Minibinder variants against a bacterial SnoaL-like protein

Target, a bacterial SnoaL-like domain-containing protein: MTTDRNDAERIYRLWDEALGNKDLEAALALYASEASIESPLVQHLMQTREGIVRGKDALREFITLVFRTNPPQRKRFKQGFFSDGRVLTWEYPRQSPEGDQMDLVEIMEIEDGLIRRHRVYWGWYALNVLREG

Starting binder, 72 residues: NLREMNAMLFFMRMQLRDLQWLIESAAKNIKTKEDKEEYEELKKEYRELKKEERKLRKEYRKLKAEEEKARS

Co-folded model of the target and the binder:
């Protein structure tokens, strides 16, 4: 059904808009009530061993912290997304003009038009930047 | 806090690298006045963001050094 792919496109667009507007409620509305986010940034900002937050309260706490870091909108490096209607994934730019790797991949599992599981993978360049700080 | 500043610096550097790529690509494809204007605007955005990144990086390094000194 083409409806599932429309959900992926909608979420891809709206998530980016929520980040750019720092609209916490708009961002949270995209997630299912028992959704999870797994990311090195969860571990870094919240000092958890698992690097996972689950449920709307924990998601709210994490996204609030993310918004304080001024995450970029994807308007200038938006290269599209891939989706089979159930899974949505995209990459941020892989290399700078100097050849640095920016290997970041986001994966969202979508159920009933909402994000159920959200995973963020960082390559070694991104991790090195955090460790140097 | 320092972890938040570190994440802010990471995001700024991500944007700077994206702008560098866009600037290089734009430079190769200038055909019209509008193309030239876009190229110059991208360079202006890069310079402005680089200034902001330098300011925050200096602040971050200063606070990190003070934190390390306080622990010893």
């Amino acid at each position: 059904m083409t409806t599932d792919r429309n959900d992926a496109e909608r979420i891809y667009r709206l998530w980016d808009e929520a980040l750019g507007n720092k609209d916490l409620e708009a961002a949270l509305a995209l997630y299912a009530s028992e959704a999870s986010i797994e990311s090195p940034l969860v571990q870094h900002l919240m000092q958890t061993r698992e690097g996972i937050v689950r449920g709307k309260d924990a998601l709210r706490e994490f996204i609030t912290l993310v918004f304080r870091t001024n995450p970029p909108q994807r308007k200038r490096f938006k290269q599209g997304f891939f989706s089979d209607g159930r899974v949505l994934t995209w990459e941020y730019p892989r290399q700078s003009p100097e050849g640095d790797q920016m290997d970041l991949v986001e994966i969202m599992e979508i159920e009933d038009g909402l994000i159920r599981r959200h995973r963020v993978y960082w390559g070694w360049y991104a991790l090195n930047v955090l460790r140097e700080g | 806090n320092l972890r938040e500043m570190n994440a802010m610096l990471f995001f700024m550097r991500m944007q700077l690298r994206d702008l560098q790529w866009l600037i290089e690509s734009a430079a190769k494809n200038i055909k019209t006045k509008e193309d030239k204007e876009e190229y110059e605007e991208l360079k202006k955005e890069y310079r402005e963001l680089k200034k902001e990144e330098r300011k925050l990086r200096k602040e971050y390094r200063k606070l990190k050094a003070e934190e390390e000194k306080a622990r010893s």

The target site combines nonpolar side chains from helices (L41, L45, A126, V129, L130) and strands (Y92, L104, W122). Its loops supply M102, a basic stretch from R74 to R76, the aromatic F77 and a segment around S96. Structures and outcomes here are computed rather than measured, so read every effect on binding as a prediction. Each design is made from the current lead and compared with it, beginning with the starting binder.

1. Q: What do F11M and R17E in binder helix 1, with E45K in helix 2, do to the starting binder? A: Predicted affinity falls. Neither sequence can be placed reliably on the target, so contacts cannot explain the difference. The starting binder remains the current lead.

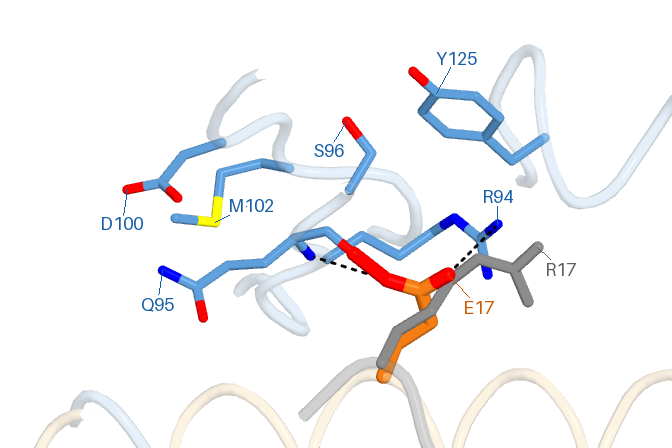
R17E is shown with target R94, S96, D100 and M102; close-ups draw the old side chain gray, the new one orange and target residues blue. Here and below, any dashes link polar atoms that lie close in one sampled model; the description keeps to bonds found in a majority of the models.

2. Q: How does the binder fare with M8V and F10R, both in helix 1? A: Computed binding is about unchanged, and neither mutation is kept. Trading an aromatic ring for a charge is a big chemical change, but with the binding mode uncertain before and after, it says little about what position 10 prefers.

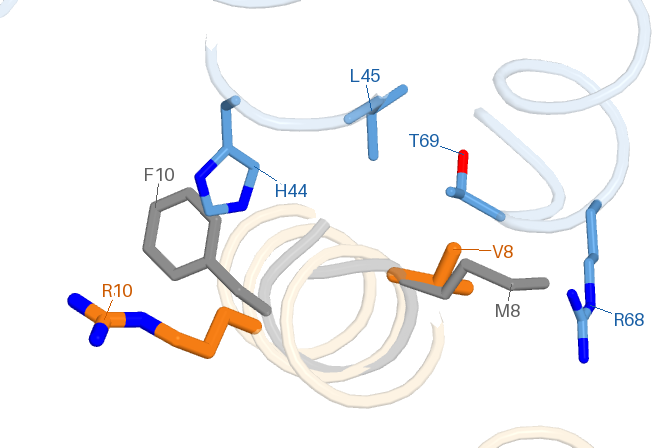
F10R and M8V appear with target H44, L45, R68 and T69, with the old binder overlaid on the new pose.

3. Q: What is the effect of A7L alone, in helix 1? A: The calculation favors it. The binder now takes a well-defined position, with its L7 against target L41, L45 and T69. Leucine probably anchors the helix by reaching nonpolar surface that alanine's methyl group cannot. This design becomes the current lead.

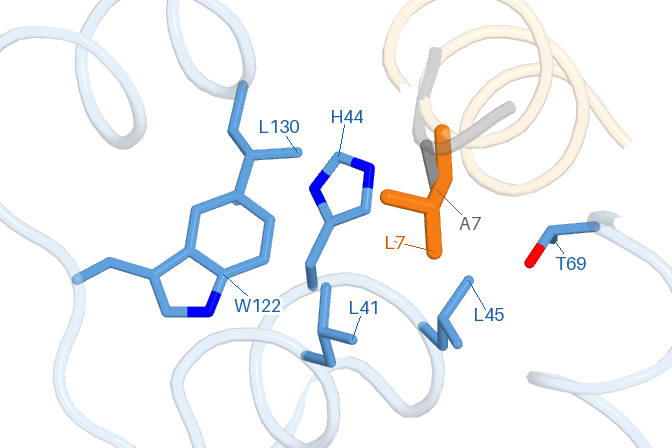
A7L is shown among target L41, H44, L45, T69, W122 and L130.

4. Q: What happens when helix 1 receives L7Y and F11L? A: Computed binding goes down sharply, and both are discarded. In the current lead, L7 meets the target's L41 and L45 while F11 rests on target T69, P71 and P72; the variant has no dependable placement. Tyrosine may be too bulky or polar, or leucine may replace the ring poorly, but the effects cannot be separated.

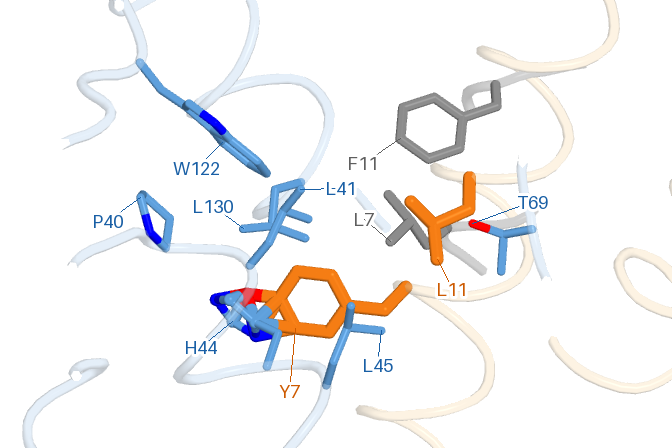
L7Y and F11L are drawn with target P40, L41, L45 and T69.

5. Q: How does the calculation treat Y60L in helix 2? A: It is predicted to be harmless, with no real gain. Binder Y60 touches target G133 and hydrogen-bonds to its backbone, whereas leucine makes no lasting contact. This link to the target's last residue therefore seems to contribute little. The current lead keeps Y60.

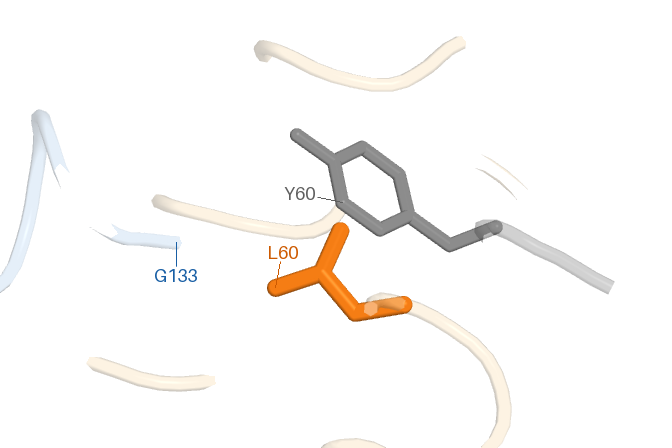
Y60L is shown beside target G133.

6. Q: What follows from F11I in helix 1, with E45D and Y60R in helix 2? A: The combination is strongly disfavored by the calculation and is not kept. The binder loses its defined position, in which F11 lies on target T69, P71 and P72, E45 forms a salt bridge with target R76, and Y60 meets target G133. Losing the flat ring or shortening the acid could each matter. Design 5 suggests the tyrosine is dispensable, though it does not test arginine there.

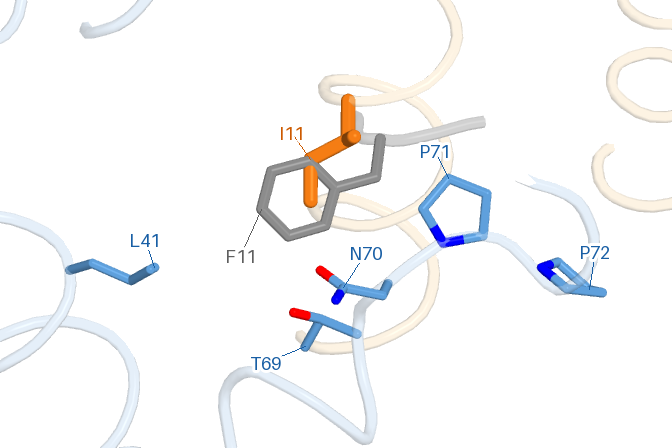
F11I appears with target L41, T69, N70, P71 and P72.

7. Q: What does L7S, in helix 1, do on its own? A: Predicted affinity falls, so L7 stays. Small, polar serine is unlikely to replace leucine's packing against target L41, L45 and T69, and the binding mode becomes uncertain. With its present neighbors, position 7 appears to be an important nonpolar anchor.

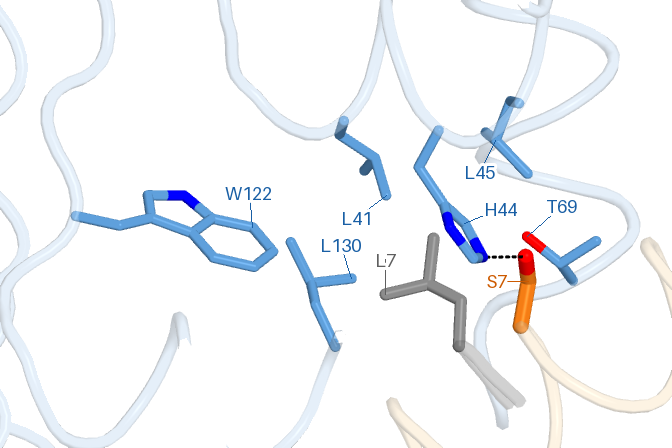
L7S is drawn among target L41, H44, L45 and T69.

8. Q: How does K33P, in helix 2, affect the design? A: Computed binding holds about level, and the mutation is not adopted. Neither residue has a persistent contact with the target, although binder F10 loses touch with target A126. Proline often disrupts helices, but it seems to be tolerated here.

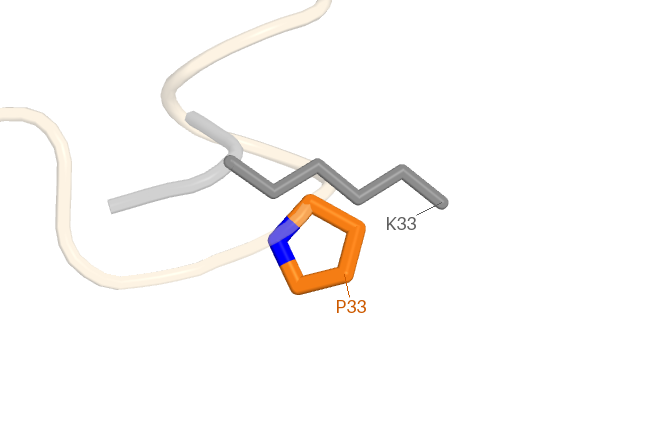
K33P is shown with no target residue near enough to draw.

9. Q: What comes of L7F and R17V in helix 1, plus K64D in helix 2? A: The set is predicted to be very harmful and is dropped. The current lead has L7 on the target's leucine pair, R17 against target S96, and K64 hydrogen-bonded to the backbone of target E132; the variant cannot be placed with confidence. As in design 4, a ring at position 7 may crowd the site, but the other mutations could also be responsible.

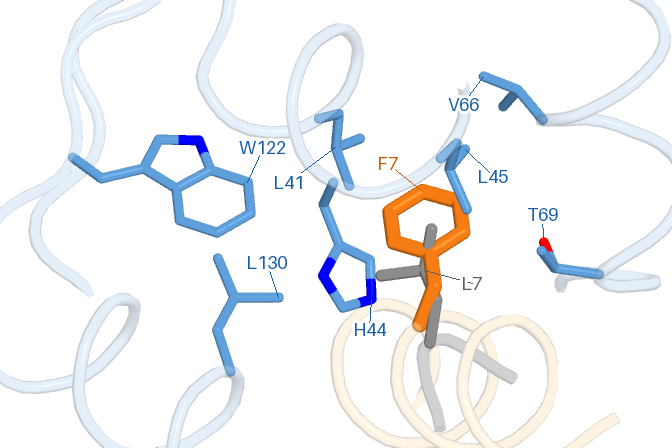
L7F appears with target L41, L45, V66, T69 and W122.

10. Q: Where do R3E and L7Y in helix 1, with E45R in helix 2, leave the binder? A: Predicted affinity falls steeply, and the current lead stands. No reliable binding mode remains. Binder R3 ordinarily hydrogen-bonds with target H44 and Q47, and binder E45 pairs with target R76, which an arginine would be expected to repel. Two charge reversals accompany the tyrosine, so no single cause can be assigned.

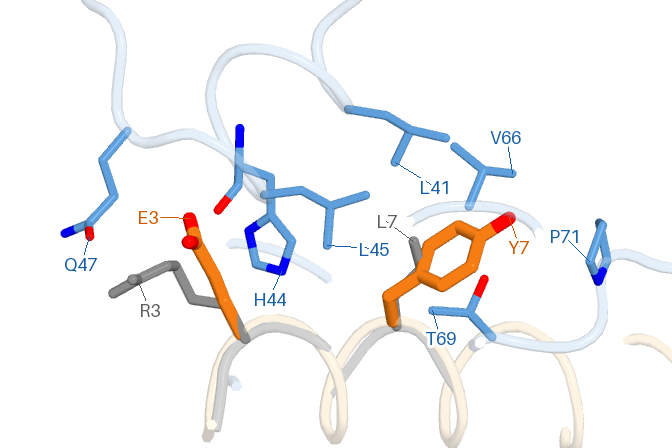
L7Y and R3E are shown with target L41, H44, L45 and Q47, with the variant overlaid on the earlier design's pose.

11. Q: What is the result of R17I and S25E, both in helix 1? A: Computed binding goes up, and both enter the current lead. Where arginine touches target S96, isoleucine lies against target R94, S96 and M102, while binder E25 only grazes target F77. The binder also shifts: its N6 gains a hydrogen bond to the backbone of target V129, its Q15 reaches target R74, and its R3 trades some contacts with target H44 and Q47 for G133. Isoleucine plausibly suits the methionine and removes a positive charge near target R94, though its effect is not isolated.

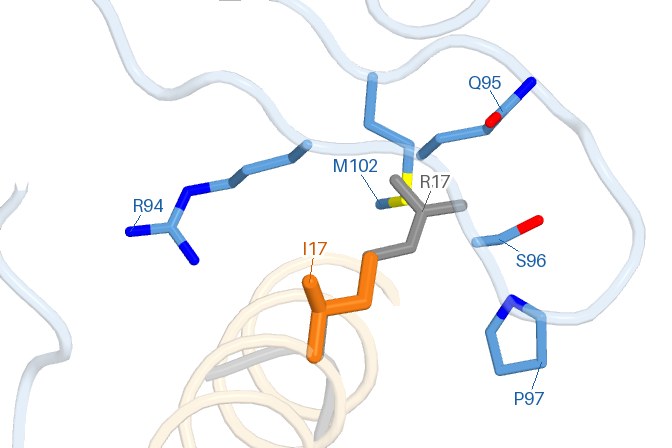
R17I is drawn with target R94, S96 and M102, with the old binder overlaid on the new pose.

12. Q: How does F11I, in helix 1, behave as a single mutation? A: The calculation strongly disfavors it, and F11 is retained. The ring sits against target T69 and N70 in the current lead, and with isoleucine the complex is no longer well defined. Both residues are hydrophobic, so the ring's reach and flat shape probably matter. This mutation could also account for much of the loss in design 6.

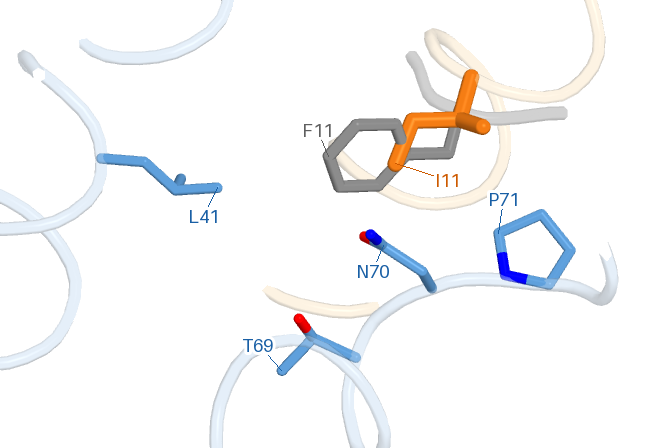
F11I is shown with target L41, T69, N70 and P71.

13. Q: What happens with D18R, in helix 1? A: Predicted affinity falls a long way, so D18 stays. The aspartate contacts target R76 and forms a salt bridge with target R94, while the variant finds no convincing placement. A longer, positive side chain probably exchanges that attraction for repulsion and crowding among the target's arginines.

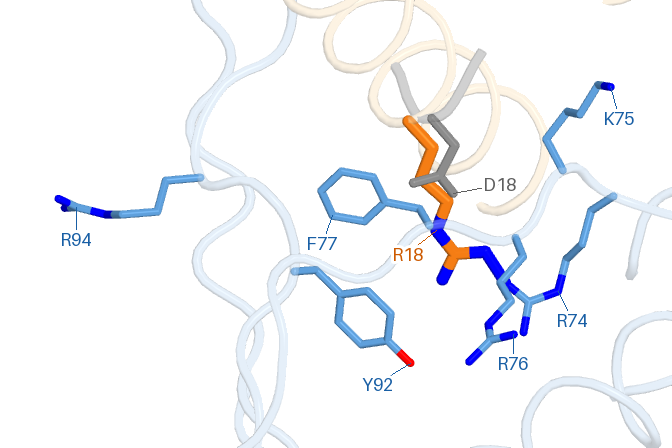
D18R appears with target R74, K75, R76, F77, Y92 and R94.

14. Q: How do N6H, F10I and Q15E, all in helix 1, change the design? A: Together they are predicted to be harmful, and none is kept. Histidine preserves the hydrogen bond to the backbone of target V129. Isoleucine retains the ring's contacts with target W122 and V129 but loses M102 and A126, and glutamate leaves target R74 and merely brushes P72. Binder D18 and L22 also lose contact with target R76 and K75, respectively. Thinner packing in both regions may explain the decline.

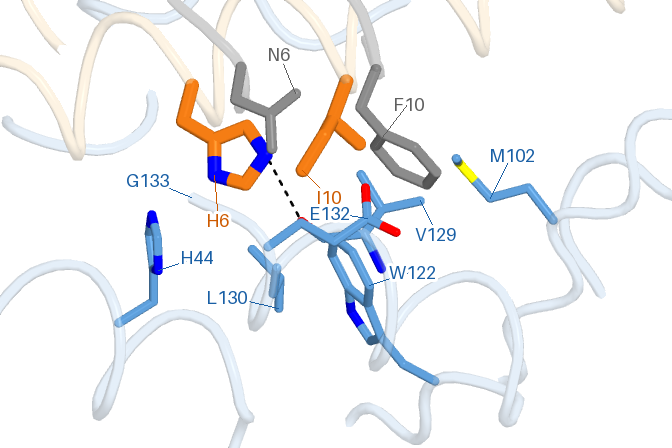
F10I and N6H are drawn with target H44, M102, W122, V129 and L130.

15. Q: What do N6S, L7A and F10L do together in helix 1? A: Predicted affinity rises greatly, and all three pass into the current lead. Serine replaces asparagine's bond to target V129 with hydrogen bonds to target H44 and the backbone of L130. Binder L10 keeps the ring's partners, target M102, W122, A126 and V129, and adds L130. Binder A7 touches only target T69, which binder E4 now meets too. Given design 3, the smaller residues may jointly let the helix seat itself without a long anchor at position 7, but none can be credited alone.

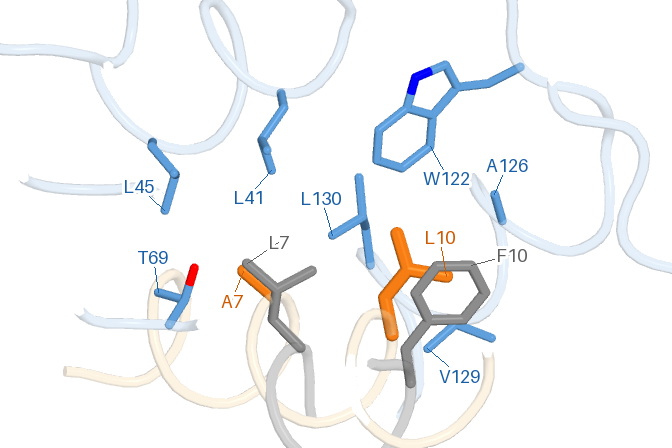
F10L and L7A are shown with target L41, T69, W122, A126, V129 and L130.

16. Q: What is the effect of W21F and E25A in helix 1, with K55A in helix 2? A: Computed binding goes down, and the current lead is unchanged. Binder W21 spans target F77, P93, Q95, S96 and P97 and hydrogen-bonds to the Q95 backbone. Phenylalanine, smaller and lacking the ring NH, touches only target R76, and binder Q15 loses its hold on target R74 and K75. Since binder E25 and K55 make little or no contact, W21F is the likeliest cause, though it is not tested alone.

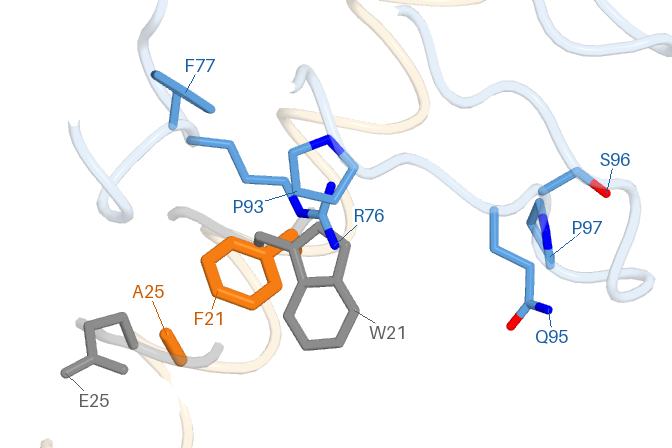
W21F and E25A appear with target R76, F77, P93, Q95, S96 and P97.

The best overall is design 15, which the calculation favors far above the start. It carries N6S, F10L, R17I and S25E, with position 7 back at alanine.

Final sequence: NLREMSAMLLFMRMQLIDLQWLIEEAAKNIKTKEDKEEYEELKKEYRELKKEERKLRKEYRKLKAEEEKARS

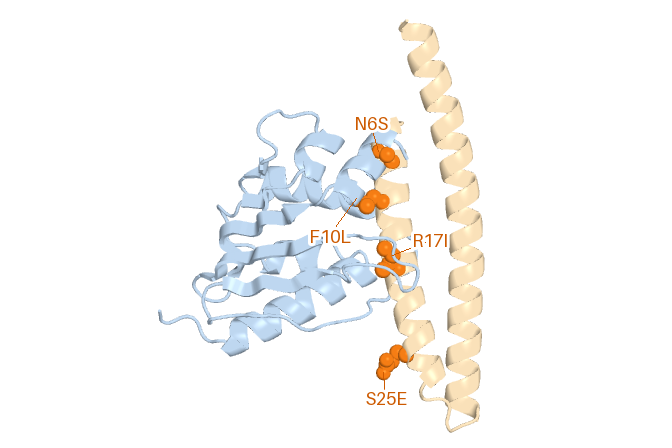
The whole final complex shows the target in pale blue and the binder in pale orange, with side chains that differ from the start as orange spheres.

The predictions favor a binder whose helix 1 carries most of the interface. Its nonpolar face places L10 against target W122, V129 and L130, the ring of F11 against target L41 and T69 to P71, and I17 against target S96 and M102. Binder M14, never varied, fills in beside target Y92 and L104. Around these, the favored design has a small hydrogen-bonding residue at position 6, an acid at 18 facing the target's basic loop, and tryptophan at 21 for broad packing and a backbone hydrogen bond. Position 7 depends on its neighbors: leucine is favored alongside binder N6 and F10, while alanine serves with S6 and L10. Helix 2 adds salt bridges from E45 to target K75 and from K64 to target E132, neither tested alone.

The clearest things to avoid, by these predictions, are isoleucine at binder position 11, arginine at 18 and serine in place of an anchoring L7. Evidence from combined mutations also argues, less firmly, against aromatic rings at 7, isoleucine at 10 and a smaller ring at 21.